# Shaping a minibinder against GlcNAc-PI de-N-acetylase

Our starting design is a 68-residue minibinder that rests its first and third helices and its N-terminal loop against a bacterial GlcNAc-PI de-N-acetylase.

Target sequence: MKCYMSVDYMSKKKHNLLVVSHPDDETIFFGGLLLSENKRNWSVVCVTDANADKQGAKRLSEFHQATKKLGVKNLYFFHLPDLYEERLDINKIQQKLAQIPKPEEVYTHGPLGEYGHPHHQDVSFAVHQYFQQNSNKKTPVYSVAYNCMAEKVVKLTPAQYKKKVVILSQIYFSETERFMNFIPATAIECFTKLKFKEVAALYSYLTSDDNTDKNQRHLGVLEKYKWFMPYLDSFKIRLKNRLF

Starting binder: QRYGLTPEQRREAFDMLERLGGILLYAPPESRREAAERVLQEYLREADSENLSEMFRRAFSKVQRLFF

Here is the predicted structure of the unmutated complex.
């Protein structure tokens, strides 16, 4: 019997995937990407419940509003606990990722967590590990790269940059002061693919208190990213060697 | 970080942030630093609170560290 519609129907919905930790990350680091590629079918994941300050429902509502203005068609909420200074459950993130249709491309946080945020580090590792292991054909994974490692550069138009600023200042109003001084630095959005061996080495270093020869080998990988690490005022990273 | 800005001060802050981003996007590379420094001094001169001045300096510092 020929099942005329089943195979074609299940395989036709192409999309790109963005995986972020908290409401506002999608606009701060990826707003220009989403606006510039507005003809693509975008799916965006918020991994945490955003409830660290007991305002999670409000922040997730703001995420809905912001992603709508950015032209995002599909939203996923993983509701992992947003607990200050507690690591996210990598396995739980990956169990949730398994429920999302295979994307053409994936975008996520940098492995160092932009300004050192441990949840950004956890999400970055979980995403990179998942798409390394669970694909017959590797799905490209892009991380935030600032202007030092870019394989893909999104230079925002004046209108796009203004729209990013408006979303951050009007929708995310309650959080604006926390990150507003960072906004001009995101006027150029840069992304790069990374080798999973390097991502894993960085995450091992970030989650270990051990100062061994193994951790010294990871320092070479850290040097690739050092220019934006030492210059981010809010950078919070546990480094055994104190490179900075 | 929270600066304690009034709604009017916040609007002035976003004006500065928009101009600073415009310099990064569209000023010639060899003049970006000088243009950004002029913008900083312009807004510092007119600032009516230390909290607003601190926000301006920190925004400039981020740009300087990443692009200059």
């Amino acid at each position: 019997m020929k099942c005329y519609m089943s195979v074609d129907y299940m395989s036709k919905k192409k999309h790109n995937l963005l995986v972020v930790s908290h409401p506002d990350d999608e606009t701060i680091f990826f707003g220009g990407l989403l606006l510039s590629e507005n003809k693509r079918n975008w799916s965006v994941v918020c991994v945490t419940d955003a409830n660290a300050d007991k305002q999670g429902a409000k922040r997730l509502s703001e995420f809905h509003q912001a992603t709508k203005k950015l032209g995002v068609k599909n939203l996923y909420f993983f509701h992992l606990p947003d607990l200050y200074e507690e690591r996210l459950d990598i396995n739980k993130i990956q169990q949730k990722l398994a429920q999302i249709p295979k994307p053409e491309e994936v975008y996520t946080h940098g492995p160092l967590g932009e300004y050192g945020h441990p949840h950004h580090q956890d999400v970055s590792f979980a995403v990179h590990q998942y798409f390394q292991q669970n694909s017959n054909k590797k799905t490209p994974v892009y991380s935030v790269a600032y202007n030092c490692m870019a394989e893909k550069v999104v230079k925002l138009t004046p209108a796009q940059y203004k729209k990013k600023v408006v979303i951050l200042s009007q929708i995310y109003f309650s959080e604006t002061e926390r990150f507003m001084n960072f906004i001009p630095a995101t006027a150029i959005e840069c992304f790069t693919k990374l080798k999973f061996k390097e991502v894993a080495a960085l995450y091992s270093y970030l989650t270990s208190d051990d100062n061994t020869d193994k951790n010294q080998r990871h320092l070479g990988v850290l040097e690739k990213y050092k220019w934006f690490m030492p210059y981010l005022d809010s950078f919070k990273i546990r480094l055994k060697n104190r490179l900075f | 970080q929270r600066y304690g800005l009034t709604p009017e001060q916040r609007r002035e802050a976003f004006d500065m942030l928009e101009r600073l981003g415009g310099i990064l996007l569209y000023a010639p590379p060899e003049s970006r630093r000088e243009a950004a420094e002029r913008v900083l001094q312009e807004y510092l001169r007119e600032a009516d609170s230390e909290n607003l001045s601190e926000m301006f300096r920190r925004a400039f510092s981020k740009v300087q560290r990443l692009f200059f």

Binder Phe14, Leu17 and Leu20 cover a hydrophobic patch that includes target Met180, Ile183 and Pro184, while binder Leu25 lies against target Tyr161. The third helix runs along target Asn181 to Ala185, and the loop hydrogen-bonds to target Glu177.

All structures and binding changes here are computed predictions, with nothing measured in a laboratory. Each round mutates the baseline, meaning the best binder so far.

## Round 1

Problem: Would passing over L20N+S61D mean missing a better binder?

Solution: No, predicted binding falls sharply, and the baseline stands. Binder Leu20 rests on target Pro184, whereas binder Ser61 has no steady partner. The variant cannot be placed reliably. Losing a hydrophobic contact is a plausible cause, though the two mutations are not separated.

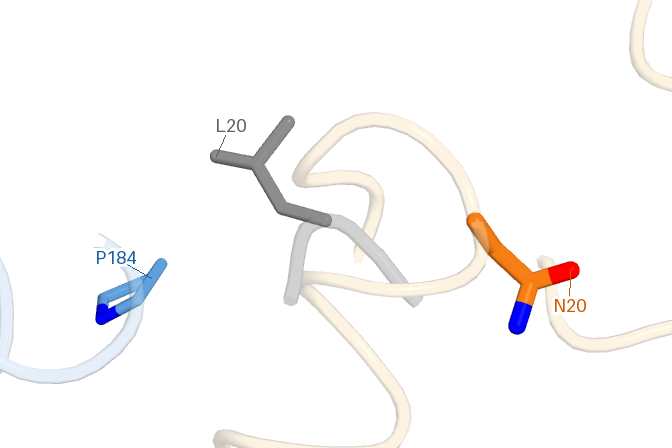
L20N overlaid on the earlier pose near target Pro184, with the old side chain gray, the new one orange and the target blue. These views use one predicted model apiece and draw its polar contacts as dashes; only those that persist from model to model count as bonds in the text.

## Round 2

Problem: Is binding lost with R10K?

Solution: No, it is predicted to hold about level, so the baseline stays. Like the arginine, binder Lys10 lies against target Phe173, adding a hydrogen bond to its backbone and contact with target Glu177. Losses in the binder's N-terminal loop may offset these gains.

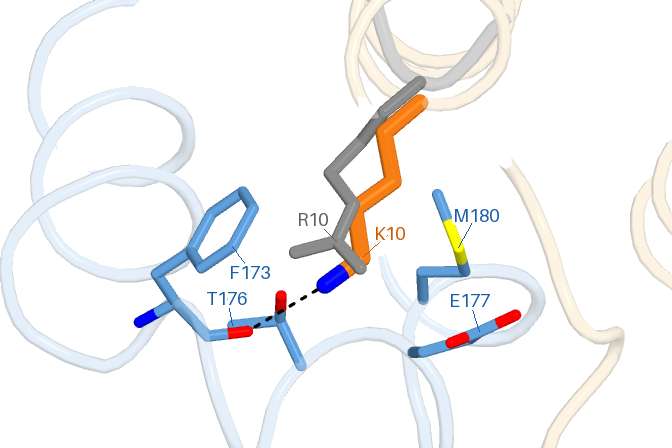
R10K beside target Phe173, Thr176, Glu177 and Met180.

## Round 3

Problem: How does L25Q look for binding?

Solution: Poor; modelled binding deteriorates, and we keep leucine. Binder Leu25 nestles among target Lys155, Tyr161 and Ala187, while the glutamine variant finds no dependable position. A polar amide probably suits that surface less well.

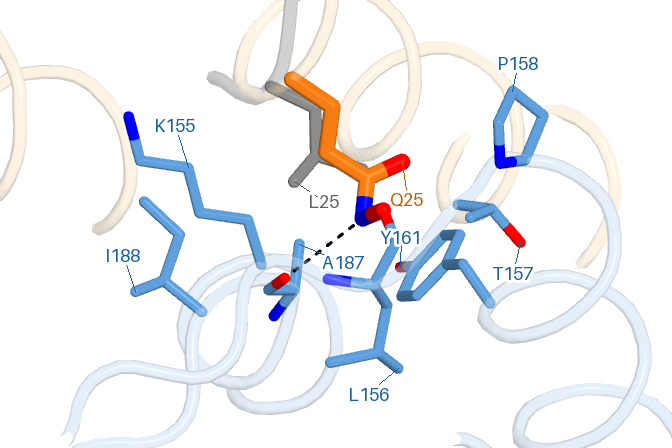
L25Q with target residues including Lys155, Tyr161 and Ala187.

## Round 4

Problem: Is Q1M+L17V a stronger or a weaker candidate?

Solution: Stronger, the prediction suggests, and it becomes the baseline. Binder Val17 keeps the backbone hydrogen bond to target Tyr161 and the contact with target Pro184, but trades target Met180 for Ile183. Binder Ala13 now meets that methionine, while binder Met1 gives up a backbone hydrogen bond to target Arg178. The smaller valine may let the helix settle closer, but neither mutation is tested alone.

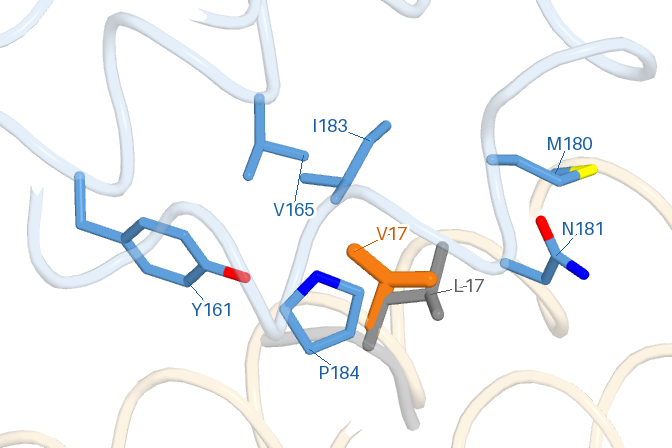
L17V near target Tyr161, Met180, Ile183 and Pro184.

## Round 5

Problem: In which direction does G21Y push binding?

Solution: Steeply downward in the prediction, so glycine stays. Binder Gly21 just grazes target Tyr161, Pro184 and Ala187, and with tyrosine no convincing complex forms. The helix likely passes too close to the target here to admit a ring.

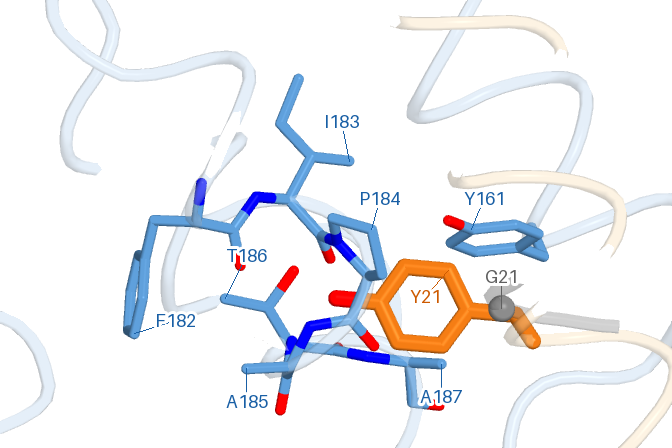
G21Y overlaid on the earlier pose, near target Tyr161, Pro184 and Ala187.

## Round 6

Problem: Does L25Y+L66V weaken or strengthen the association?

Solution: It strengthens the computed association, and both mutations carry forward. Binder Tyr25 keeps contact with target Tyr161, reaches target Thr157 and Pro158, and hydrogen-bonds to the backbone of target Leu156, as binder Tyr26 no longer does. Binder Leu24 gains target Ala187 and Ile188. Binder Val66 exchanges a backbone hydrogen bond to target Asn147 for packing against target Tyr146. Broader nonpolar coverage may explain the joint gain.

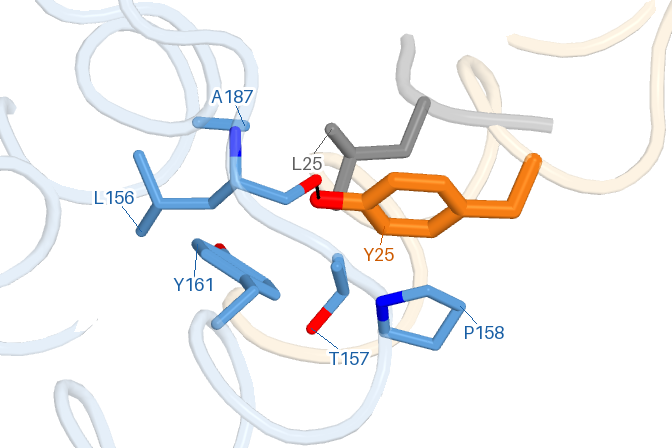
L25Y near target Leu156, Pro158 and Tyr161, with the old binder overlaid on the new pose.

## Round 7

Problem: If we drop R32N, do we miss a better binder?

Solution: No, we can drop it; expected binding declines greatly. Binder Arg32, on the second helix, sits near the similarly charged target Lys155. Removing that repulsion might seem helpful, yet the variant has no reliable placement. The contacts do not explain this result.

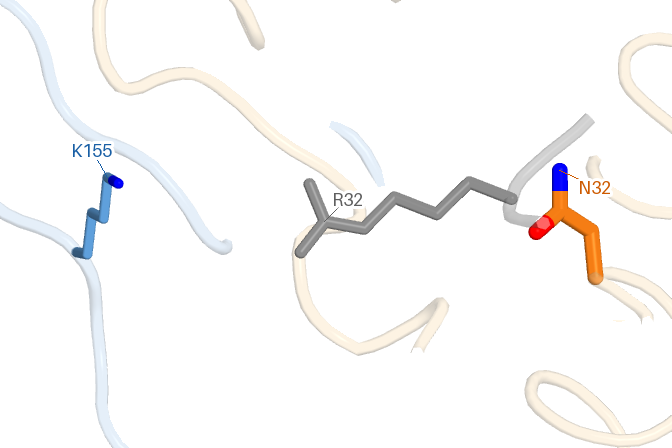
R32N beside target Lys155.

## Round 8

Problem: Does L20K cost us binding?

Solution: Yes, the predicted loss is large, and leucine remains. With lysine replacing the side chain that covers target Pro184, the binder's position becomes uncertain. This single mutation supports what Round 1 suggests: the proline ring seems to need a nonpolar partner.

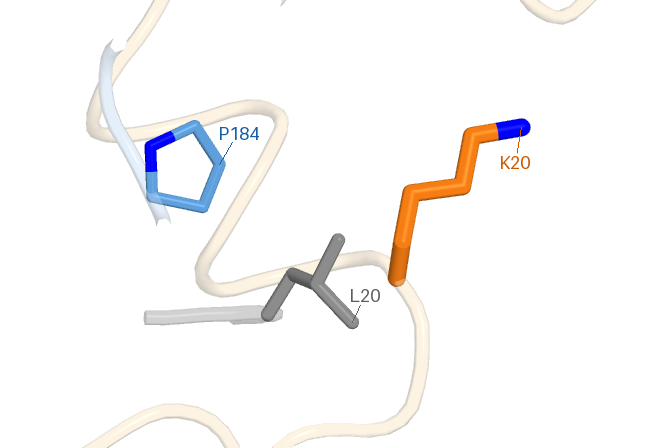
L20K overlaid on the earlier pose beside target Pro184.

## Round 9

Problem: What is the outlook for E18M+R32K?

Solution: Unfavorable; computed binding worsens, and the baseline holds. Binder Met18 adds packing against target Tyr161 and Val165 but forfeits glutamate's salt bridge to target Lys162. Binder Lys32 still places a positive charge near target Lys155. Either mutation could be responsible.

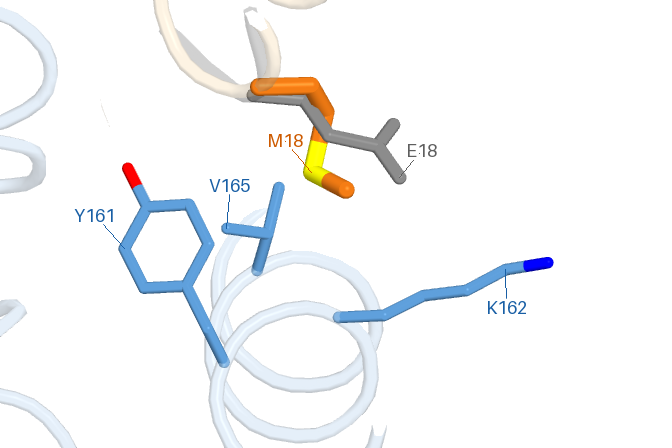
E18M beside target Tyr161, Lys162 and Val165.

## Round 10

Problem: Would E18W+V66T make a stronger or a weaker candidate?

Solution: Much weaker, by prediction, so neither mutation is kept. Binder Trp18 touches target Tyr161 and Lys162 without the salt bridge. Binder Thr66 retains target Ala185 but loses target Tyr146. The bulky ring, the new hydroxyl or both may fit poorly.

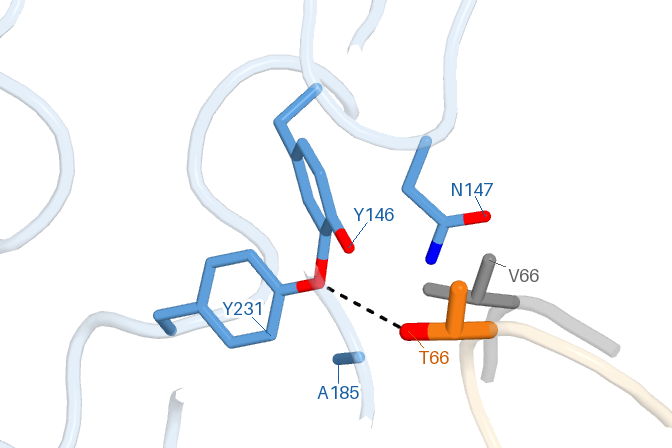
V66T among target Tyr146, Asn147, Ala185 and Tyr231.

## Round 11

Problem: Which way does G22Q move binding?

Solution: Upward, as modelled, giving a new baseline. Binder Gly22 only brushes target Tyr161, and glutamine adds just a light touch on target Pro158. Elsewhere, binder Phe67 gains target Ala185, while binder Arg10 loses a salt bridge to target Glu177. These mixed shifts offer no clear explanation.

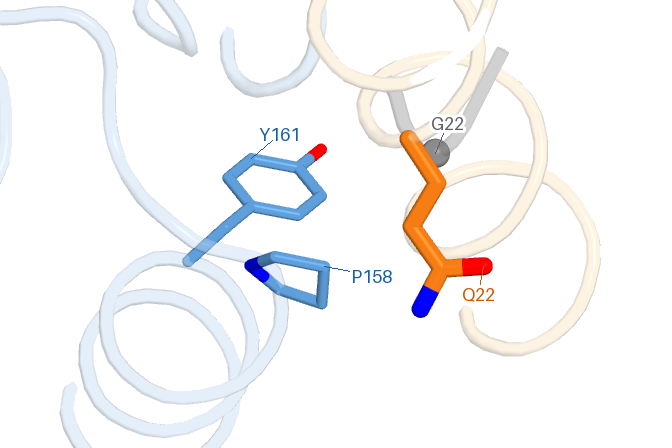
G22Q beside target Pro158 and Tyr161.

## Round 12

Problem: Does R58S loosen or tighten the association?

Solution: It tightens the predicted association and joins the baseline. Binder Arg58 simply leans on target Asn181, whereas serine both packs against it and hydrogen-bonds to it. A short hydroxyl side chain appears well matched to this nearby amide.

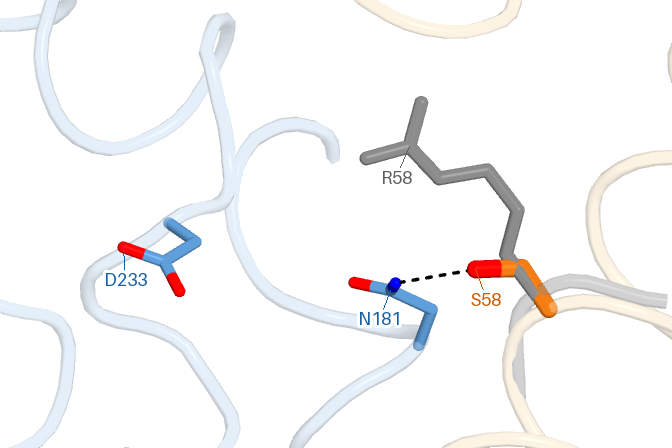
R58S with target Asn181 and Asp233.

## Round 13

Problem: Would leaving out R10G+Y25L cost us a better binder?

Solution: No, modelled binding is far poorer, and the baseline stays. Binder Gly10 loses arginine's packing against target Phe173 and its salt bridge to target Glu177, which is present again in this baseline. Binder Leu25 shifts from target Thr157 and Pro158 back toward target Ala187. Both changes may contribute.

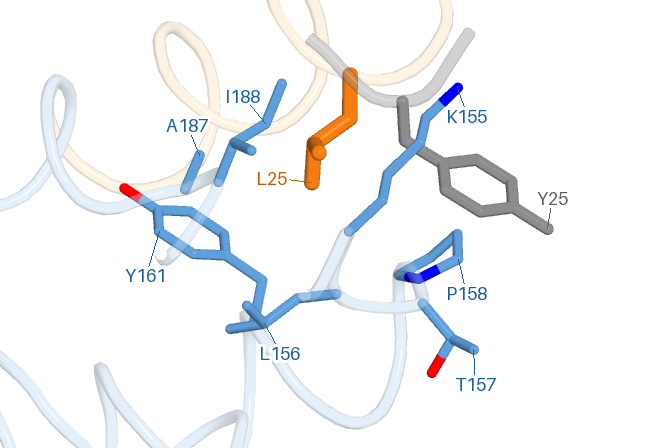
Y25L near target Lys155, Pro158, Tyr161 and Ala187.

## Round 14

Problem: Do we lose binding with R65K?

Solution: No, computed binding is roughly preserved, and the baseline keeps arginine. Binder Lys65 still lies against target Pro230 but lacks arginine's hydrogen bond to its backbone, suggesting that this bond matters little.

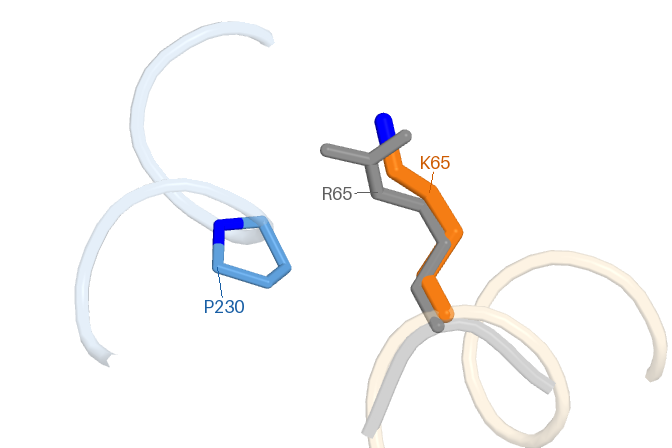
R65K beside target Pro230.

## Round 15

Problem: How does binding look with F14M+Y25K?

Solution: Very poor in the prediction, so we discard both. Binder Phe14 covers target Ser169, Thr176 and Met180, and binder Tyr25 covers target Lys155, Thr157 and Pro158. Without the two rings, no trustworthy arrangement emerges. Lost packing or added charge near target Lys155 could be the cause.

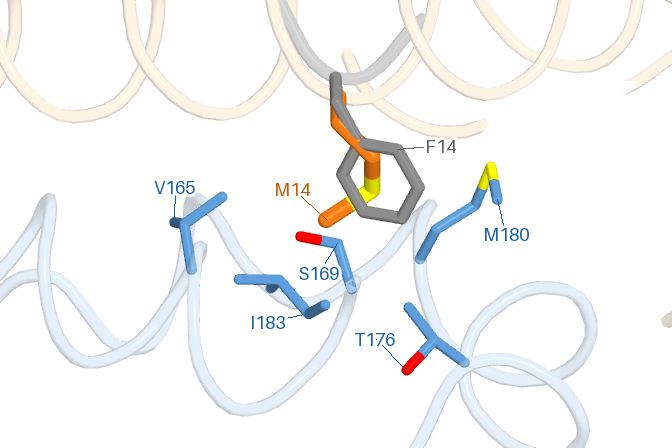
F14M among target Val165, Ser169, Thr176, Met180 and Ile183.

## Round 16

Problem: Is the E18T variant a stronger or a weaker candidate?

Solution: Neither; predicted binding seems equivalent, and the baseline is unchanged. Binder Glu18 now touches target Lys162 without a salt bridge, and threonine keeps that contact. A negative charge here therefore appears dispensable in this baseline.

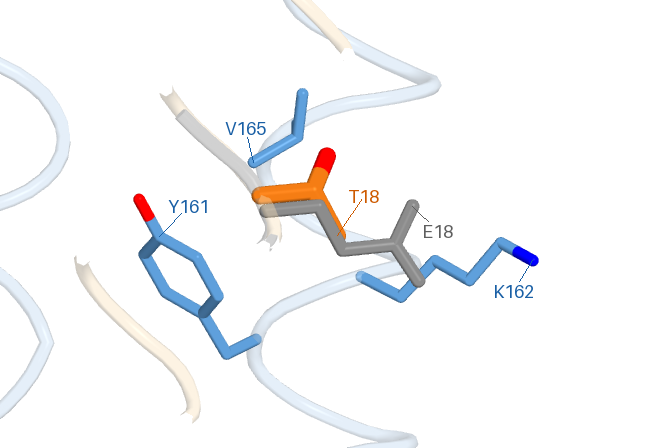
E18T beside target Tyr161, Lys162 and Val165.

## What this target wants

The best design carries Q1M+L17V+G22Q+L25Y+R58S+L66V. Its interface is confidently modelled, and it is predicted to bind far better than the start.

Final binder: MRYGLTPEQRREAFDMVERLGQILYYAPPESRREAAERVLQEYLREADSENLSEMFRSAFSKVQRVFF

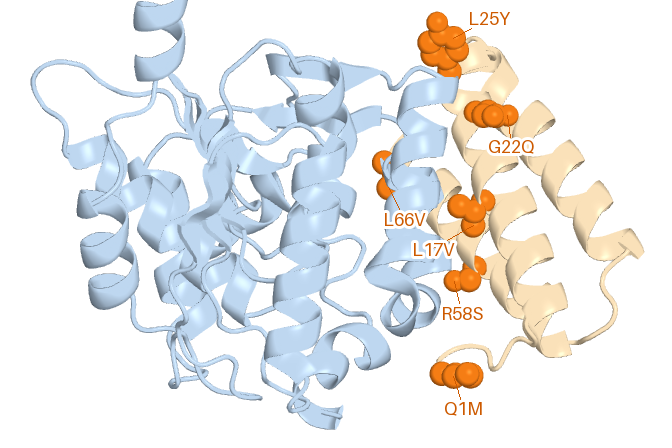
The final complex, with the target pale blue, the binder pale orange and side chains that differ from the start as orange spheres.

The predictions favor a compact nonpolar face on the binder's first helix, with Val17 and Leu20 over target Pro184 and glycine at binder position 21. The best design flanks these with rings, binder Phe14 against target Met180 and binder Tyr25 against target Pro158. The evidence for those rings and for binder Val17 and Val66 comes only from paired mutations.

On the third helix, the predictions favor a small hydrogen-bonding residue at binder position 58 for target Asn181, with nonpolar binder Val66 by target Ala185. Arginine and lysine serve about equally at binder positions 10 and 65, as do glutamate and threonine at 18. Binder Gln22 and Arg32 are favored for reasons the contacts leave unclear.

The predictions argue against polar or charged residues at binder position 20, bulk at 21, glutamine at 25 and asparagine at 32. More tentatively, they discourage glycine at 10, large hydrophobic residues at 18, lysine at 25 and threonine at 66.